# An antibody Fv against flagellar protein FliT

FliT sequence: MSESSLLAELTLLETQLRDLSSAQSFEGLLSLLNAKHDFIHDLDVSIMNDDEKQAFISFSQTHYDVMLSIKAIREETLEELKGRSSAKKKVRQYKGVQNSAG

Starting Fv: VH: QVQLKESGPGLVQPSQTLSLTCTVSGFSLTKYAVNWVRQATGRGLEWMGGVNGSGTTKYNSALKSRLTITRDTSKSQVFLKMHSLQSEDTATYYCARNGFFGFYFPGEIDAWGQGTTVTVSS VL: DIQMTQSPASLSASLGETVTIECRASEDISNLLAWYQQKPGKSPQLLIYNAKTLETGVPSRFSGSGSGTQYSLKINSLQSEDVASYFCQHTYKAPRTFGGGTKLELK

Predicted structure:
């Protein structure tokens, strides 16, 4: 028995994060991270074997890079909205209230 | 900006129960783990326990029988309850957040509260 | 539980000197080790995580090294603001124990 359920799950999740990031699918990234919220937060290296630890290290770097990308998109979107908001301070919208997507 | 602030009684009698509150701002308790760490005067730091973003708790085995950590994510608060206090429980109590690489349980602490001093005396 | 043994317990050094603080774990912690600085009367602050990675804003005169069970914190060119207590902590599993601390003073 050379593969574990955890090793397979970490490898799959990392691949999914990489694929969604390359496709610039930030909605997909947020959906995946939300769906895997508890799994990610409960990762515990102390119960991992050596292969799982290696997969965890790779996954954790990918996860960090994805979170940095999401943060950067949110900050860029906020800057755009501030520019729009400053120009529209006097005029409140009245047809549905939706911010531009990032 | 990330902030953590401990509050609770400063003086407690032996055998009583300690109740502390950590109020956080600048981050979500569903995204970061929060720990309780204490330091007796002139002594080292002792990790007491923590709660992660999923609500899972872990405790120092030496304290587990008398220690409960809970949270209220809507109020941005983490709670410590420890019963059967003794004089050796006199310490400064900190709440502290894991950083991103501590996102996973366990991990390093990247933000600390100012601490609250608790004295246990008869 | 993993025991963290930190040495020396206290250390006196002159400005500009290089000092080294040692930390030994009772079992392999896979580089999951943090270093903290605590100035008198203040809360601890993170210096280094994952054994070697400097936290943002930490001067480059601080460095971490080691692997397995043996780790070190090095302070090059000691400054007066480096007067503090220093603690290692493994972040490998619960309980996340700390070393006993090293109190650094100026001569």
């Amino acid at each position: 028995m050379s593969e574990s359920s955890l090793l397979a799950e970490l490898t799959l999740l990392e691949t999914q994060l990489r694929d969604l990031s390359s496709a610039q699918s930030f909605e997909g990234l947020l959906s995946l991270l939300n769906a895997k919220h508890d799994f990610i937060h409960d990762l515990d290296v102390s119960i991992m074997n050596d292969d799982e630890k290696q997969a965890f290290i790779s996954f954790s770097q990918t996860h960090y890079d994805v979170m940095l990308s999401i943060k950067a998109i949110r900050e860029e979107t906020l800057e755009e909205l501030k520019g729009r908001s400053s120009a529209k301070k006097k005029v409140r919208q009245y047809k549905g209230v939706q911010n531009s997507a990032g | 900006q990330v902030q953590l602030k401990e509050s609770g009684p400063g003086l407690v009698q032996p055998s009583q129960t300690l109740s502390l509150t950590c109020t956080v701002s600048g981050f979500s308790l569903t995204k970061y783990a929060v720990n309780w760490v204490r330091q007796a005067t002139g002594r080292g730091l002792e990790w007491m326990g923590g709660v992660n973003g999923s609500g899972t708790t872990k405790y120092n085995s030496a304290l587990k029988s008398r220690l409960t950590i809970t949270r209220d994510t809507s109020k941005s608060q983490v709670f410590l309850k420890m019963h059967s206090l003794q004089s050796e429980d006199t310490a400064t109590y900190y709440c502290a957040r894991n950083g991103f690489f501590g996102f996973y349980f366990p991990g390093e602490i990247d933000a600390w509260g100012q601490g609250t001093t608790v004295t246990v005396s008869s | 539980d993993i025991q963290m043994t930190q040495s020396p317990a206290s250390l006196s050094a002159s400005l500009g000197e290089t000092v080294t603080i040692e930390c030994r774990a009772s079992e392999d912690i896979s580089n999951l080790l943090a270093w903290y600085q605590q100035k008198p009367g203040k809360s601890p602050q993170l210096l280094i995580y994952n054994a070697k990675t400097l936290e943002t804003g930490v001067p480059s005169r601080f460095s971490g090294s080691g692997s397995g069970t043996q780790y070190s914190l090095k302070i090059n060119s000691l400054q007066s603001e480096d007067v503090a207590s220093y603690f290692c902590q493994h972040t490998y599993k619960a309980p996340r124990t700390f070393g006993g601390g090293t109190k650094l003073e100026l001569k």

All structures and binding effects described here were computed, and none was measured.

## The heavy-chain loops and their neighbors

The first mutant combined H:Gly53 to His, H:Tyr104 to Asn and L:Ser30 to Glu (H: and L: mark the antibody chains, each numbered sequentially; unprefixed residues are FliT's). It came out far behind the starting design in the prediction. H:Tyr104 had rested against Ile40, Leu43, Phe56, Ser60 and His63, while the other two only grazed FliT. Losing the ring may have mattered most, but no reliable pose emerged.

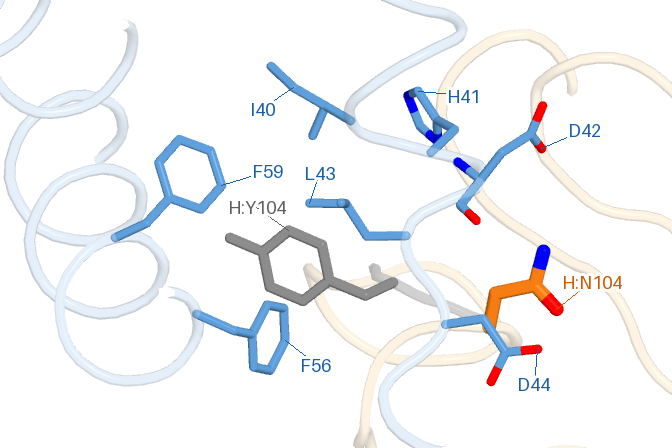
H:Tyr104 to Asn overlaid on the earlier pose near Ile40, Leu43 and Phe56, with the old side chain gray, the new orange and FliT residues blue. Here and below, any dashes link polar atoms that lie close in one sampled model; the text goes by what most predictions agree on, which may be fewer bonds.

H:Lys58 to Arg, tried alone, greatly underperformed in silico. The lysine had formed a salt bridge with Asp44. Arginine keeps the charge, so that contact does not explain why the mutant lacked a dependable pose.

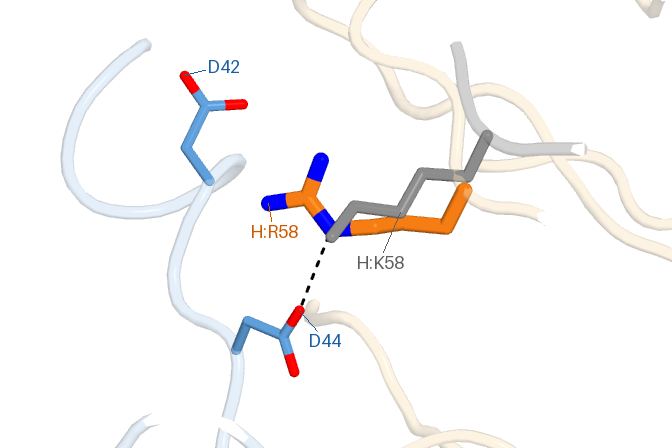
H:Lys58 to Arg beside Asp42 and Asp44.

Pairing H:Gly53 to Leu with L:Tyr92 to Thr was computed to be highly unfavorable. The tyrosine had covered Val45 and Ser46 and hydrogen-bonded to Lys53. Threonine may have covered too little, or leucine may have crowded His37 and His41; the model was too uncertain to tell.

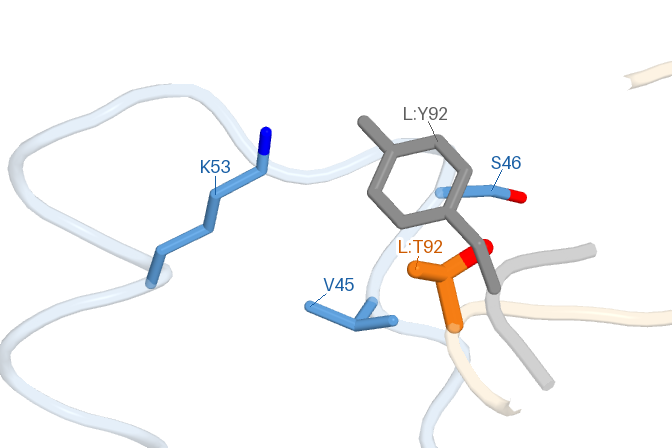
L:Tyr92 to Thr overlaid on the earlier pose near Val45, Ser46 and Lys53.

With H:Thr30 to Ser and H:Phe105 to Met, the Fv was inferior by the score. H:Thr30 had bonded to His37 through its backbone, as serine also could, and H:Phe105 had only brushed His41 and Leu43. Neither these contacts nor the doubtful new pose offered an explanation.

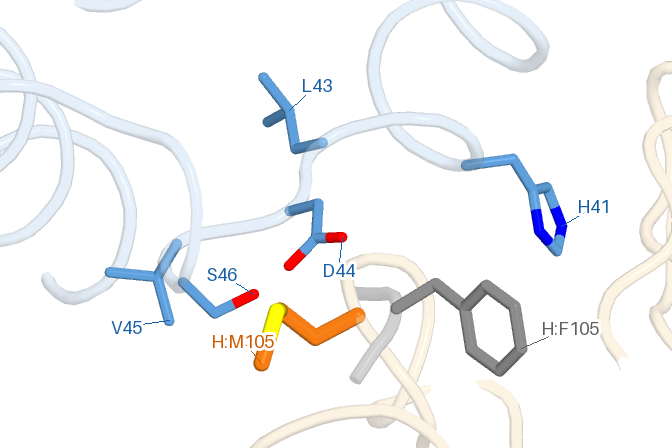
H:Phe105 to Met near His41, Leu43 and Asp44.

The single swap H:Tyr104 to Gly was predicted to diminish binding sharply. It removed a ring from a largely hydrophobic patch, along with a hydrogen bond to His63, and no trustworthy pose remained. This version of CDR-H3 apparently relied on the tyrosine as its anchor.

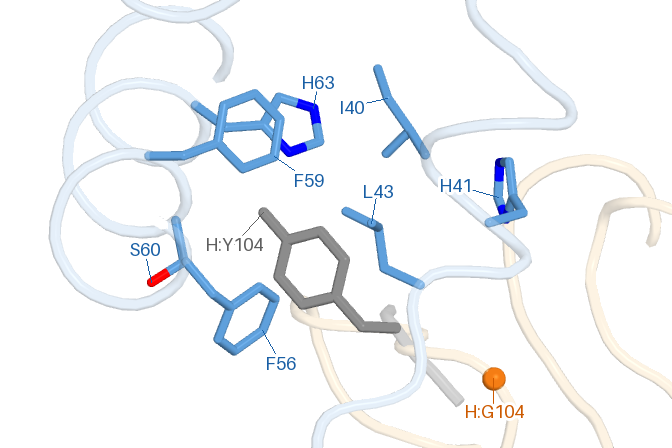
H:Tyr104 to Gly overlaid on the earlier pose among Ile40, Leu43, Phe56 and His63.

H:Tyr104 to Ile plus L:Tyr92 to Ser fell far behind in the prediction, leaving the starting design as the running best. Isoleucine is hydrophobic but lacks tyrosine's reach and hydroxyl, and serine offers Val45 little surface. Either loss could have left the complex as ill defined as it was.

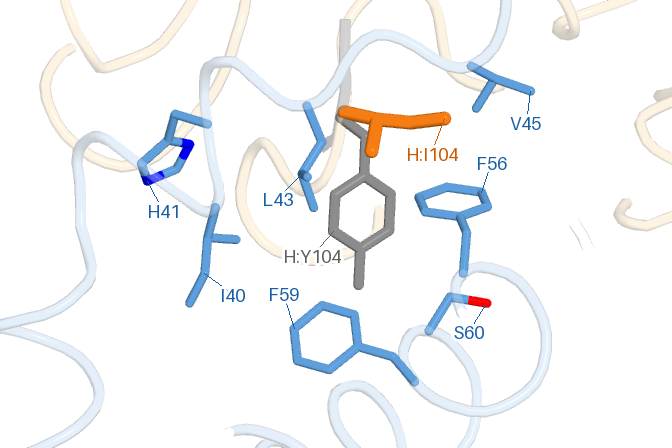
H:Tyr104 to Ile facing Ile40, Leu43 and Phe56.

## The Val45 patch and the interface rim

The mutant carrying L:Leu32 to Phe and L:Tyr92 to Phe outperformed the start in silico and became the running best. L:Phe32 kept leucine's contact with Val45 and also reached Phe56. L:Phe92 stayed on Val45 and Ser46 but gave up the hydrogen bond to Lys53. Broader hydrophobic packing plausibly helped, although neither swap was tested alone.

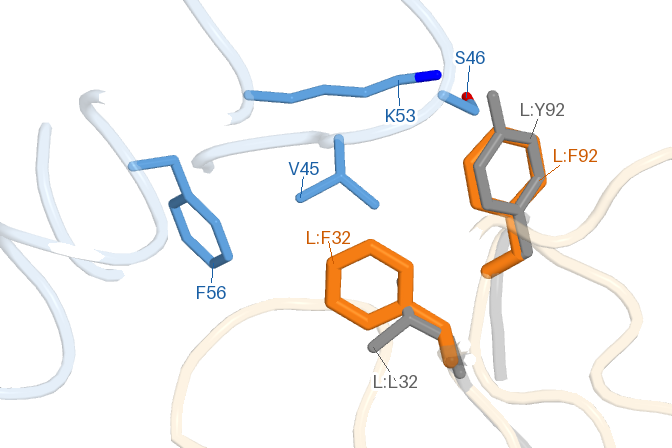
L:Leu32 to Phe and L:Tyr92 to Phe with Val45, Ser46, Lys53 and Phe56.

Adding H:Phe101 to Arg, H:Phe105 to Tyr and H:Pro106 to Tyr was computed to be very unfavorable. Only H:Phe101 had made substantial contact, against Tyr64. Placing a charge there or enlarging the other two residues may have disturbed the loop, but the pose was unresolved.

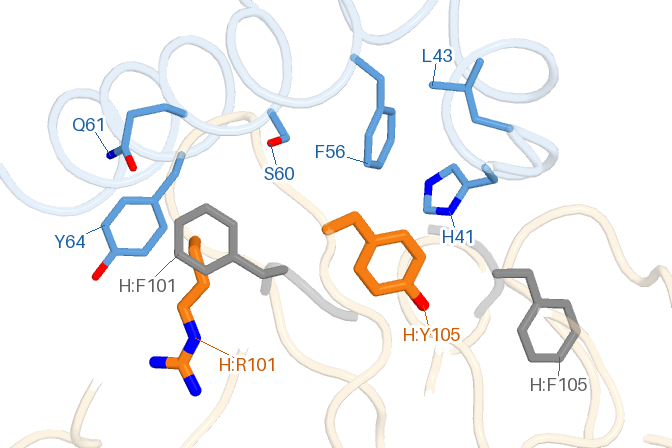
H:Phe101 to Arg and H:Phe105 to Tyr overlaid on the earlier pose near His41, Leu43 and Tyr64.

Together, H:Lys31 to Gln, H:Ser54 to Arg and L:Phe92 to Gly were far inferior by the score. The small H:Ser54 had sat against Asp38 and hydrogen-bonded to Asp42, where arginine might not fit despite its complementary charge. Glycine also removed the ring over Val45. No credible model was available to separate these effects.

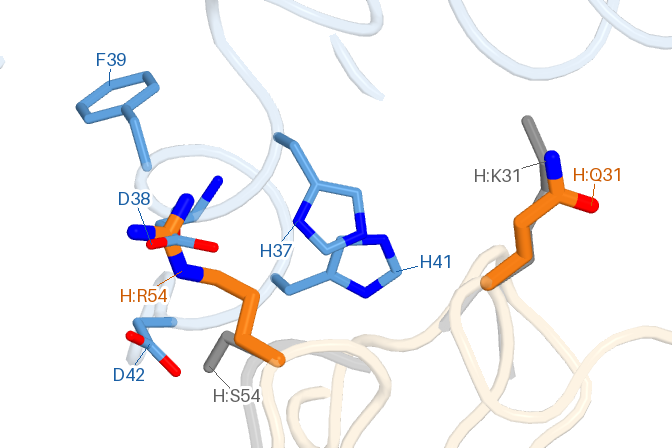
H:Ser54 to Arg and H:Lys31 to Gln overlaid on the earlier pose near Asp38, His41 and Asp42.

H:Lys31 to Tyr with H:Lys58 to His underperformed in silico. The tyrosine merely skimmed Asn34 and His41, and the histidine lost the salt bridge to Asp44. A shift in pose brought L:Phe92 against Lys53, seemingly too little to compensate.

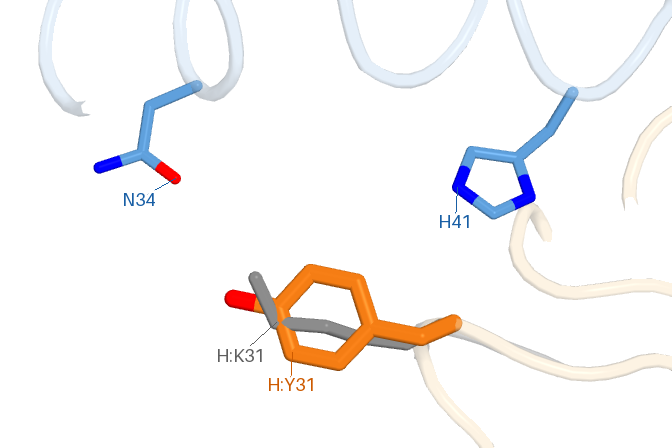
H:Lys31 to Tyr beside Asn34 and His41.

Next came H:Gly102 to Ile, L:Thr53 to Arg and L:Phe92 to Tyr, predicted to diminish binding greatly. The first two positions had lacked stable contacts, and the third regained its original residue. The mutant could not be placed reliably; perhaps the loop needed glycine's flexibility.

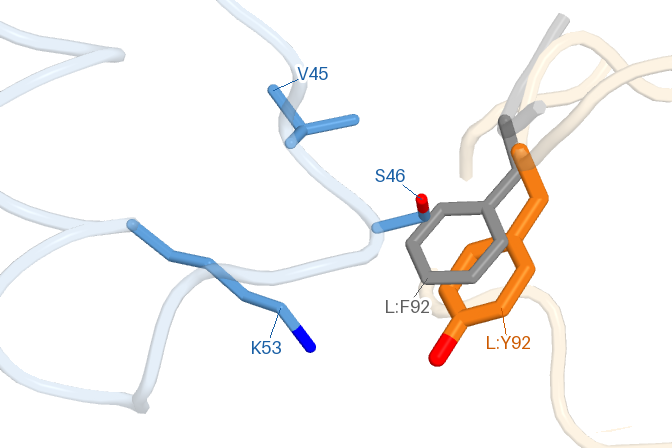
L:Phe92 to Tyr overlaid on the earlier pose beside Val45, Ser46 and Lys53.

## CDR-H3 and the light chain along the FliT helices

A mutant with H:Phe100 to Pro, H:Phe101 to Leu and H:Tyr104 to Gly came out ahead in the prediction, and all three swaps entered the running best. Proline kept the contact with Tyr64 but not Met67, leucine lay on Ser60 instead of Tyr64, and glycine held no stable contact. The pose shifted, bringing L:Ser30 against Lys53. The same glycine had been very costly alone, so its effect evidently depended on context. A rigid proline and a flexible glycine may together have let the loop settle differently.

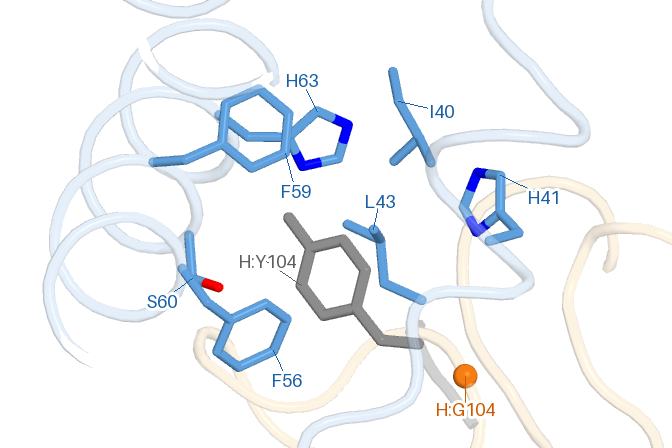
H:Tyr104 to Gly with Ile40, Leu43, Phe56, Phe59 and His63.

L:Lys93 to Met proved inferior by the score. Methionine kept Ser46 and added Val45, but the Fv moved. H:Lys31 left Met67, H:Leu101 left Ser60, and L:Ser30 lost its hydrogen bond to Lys53. These losses apparently outweighed the gains, which included a salt bridge from H:Lys58 to Asp44.

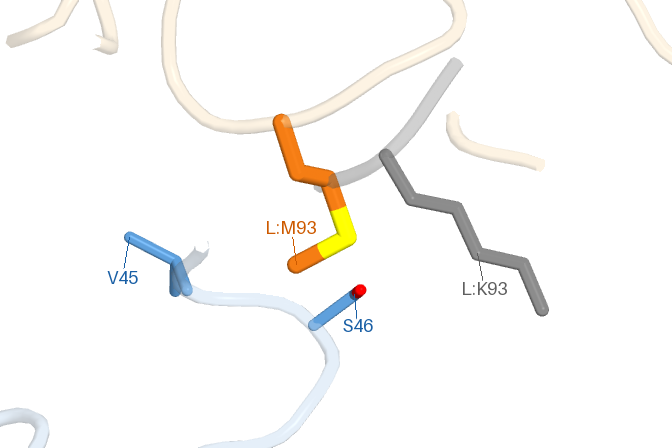
L:Lys93 to Met beside Val45 and Ser46.

Combining H:Thr57 to Ile, H:Leu101 to Phe and L:Thr53 to Tyr gave a mutant that severely underperformed in silico. The isoleucine made no lasting contact, the phenylalanine met Met67 instead of Ser60, and the tyrosine reached Leu68. In the shifted pose H:Pro100 lost Tyr64 and L:Phe32 lost Ile57, suggesting that new contacts had displaced more useful ones.

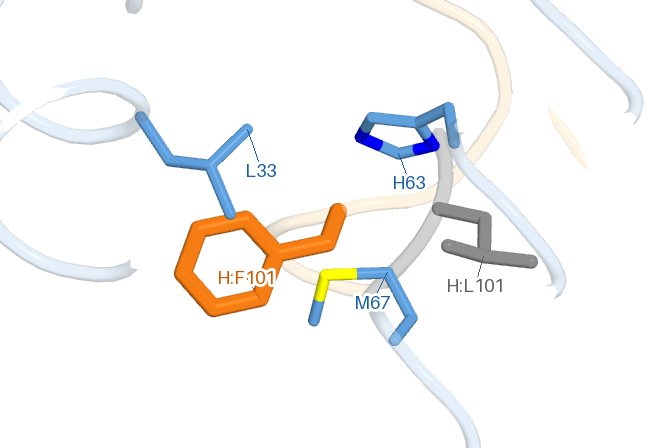
H:Leu101 to Phe near Leu33, His63 and Met67, with the old binder overlaid on the new pose.

H:Leu101 to Phe with L:Phe32 to Leu, both reversions, was computed to be strongly unfavorable. H:Phe101 engaged Ser60, His63 and Tyr64, but L:Leu32 retained only Val45, whereas the ring had also reached Lys53, Phe56 and Ile57. L:Ser30 let go of Lys53 too. The smaller light-chain footprint is a plausible cause, though H:Phe101 may have contributed.

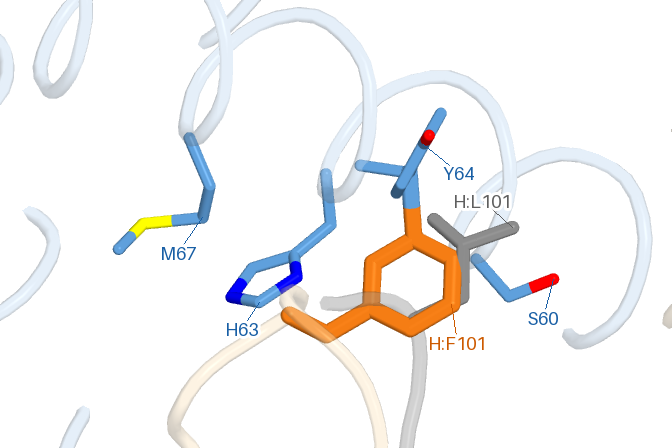
H:Leu101 to Phe near Ser60, His63 and Tyr64, with the old binder overlaid on the new pose.

On its own, H:Pro106 to Ser was predicted to boost binding and was carried forward. Proline had made no stable contact, and serine only brushed Val45 and Phe56. As the pose adjusted, however, H:Gly104 gained a backbone-to-backbone hydrogen bond with His41, and H:Leu101 moved its packing from Ser60 to Tyr64, while L:Phe32 lost Ile57. Releasing proline's constraint probably let the backbone fit FliT better.

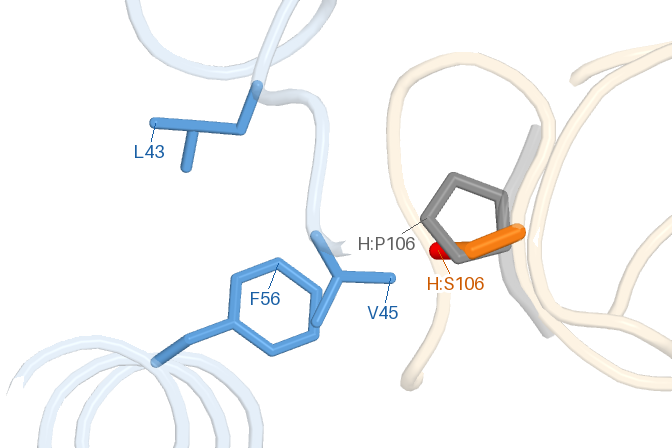
H:Pro106 to Ser near Leu43, Val45 and Phe56.

H:Lys58 to Arg together with L:Lys93 to Met came out about level in the prediction, and neither swap was kept. Arginine formed a salt bridge to Asp44 that the lysine was no longer making, and methionine added Val45 to Ser46. The pose differed, and the added contacts brought no clear net benefit.

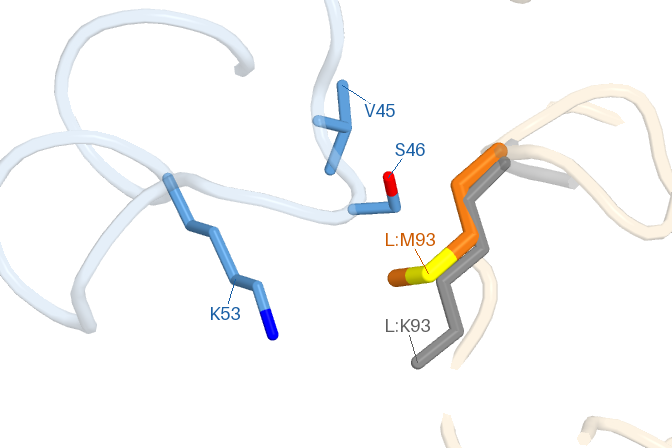
L:Lys93 to Met near Val45, Ser46 and Lys53, with the old binder overlaid on the new pose.

## The whole interface

The overall best design was far superior to the start by the score and had a confidently modelled interface. It carried H:Phe100 to Pro, H:Phe101 to Leu, H:Tyr104 to Gly, H:Pro106 to Ser, L:Leu32 to Phe and L:Tyr92 to Phe.

Its sequence: VH: QVQLKESGPGLVQPSQTLSLTCTVSGFSLTKYAVNWVRQATGRGLEWMGGVNGSGTTKYNSALKSRLTITRDTSKSQVFLKMHSLQSEDTATYYCARNGPLGFGFSGEIDAWGQGTTVTVSS VL: DIQMTQSPASLSASLGETVTIECRASEDISNFLAWYQQKPGKSPQLLIYNAKTLETGVPSRFSGSGSGTQYSLKINSLQSEDVASYFCQHTFKAPRTFGGGTKLELK

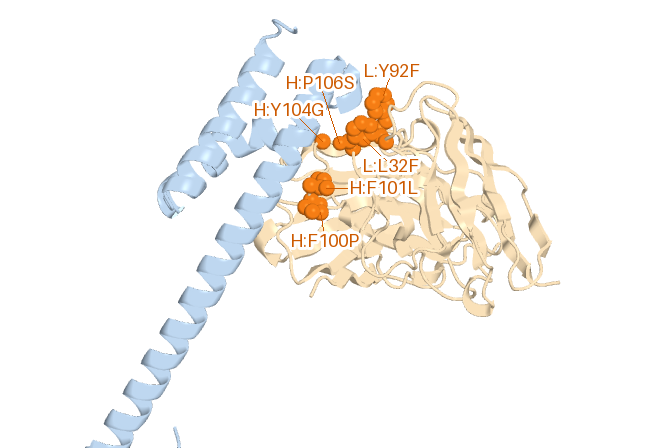
The final complex, with FliT pale blue, the Fv pale orange and the changed side chains as orange spheres.

The predictions favored an aromatic ring on the patch around Ile40, Leu43, Phe56 and His63. H:Tyr104 supplied it at first, and H:Phe103 did in the end. Around that ring they favored a combination of H:Pro100 and H:Leu101 against Tyr64, H:Gly104 pairing its backbone with those of His41 and Leu43, and H:Ser106 in place of proline.

On one flank, the favored design kept the small polar H:Asn52, H:Ser54 and H:Thr56 hydrogen-bonded to Asp42. On the other, the aromatic L:Phe32 and L:Phe92 covered Val45, while L:Ser30 bonded to Lys53.

The predictions argued against removing the central ring without other changes to its loop and, on the evidence of combined swaps, against shrinking the light-chain aromatics. Extra rim contacts were not favored when they came at the expense of established ones.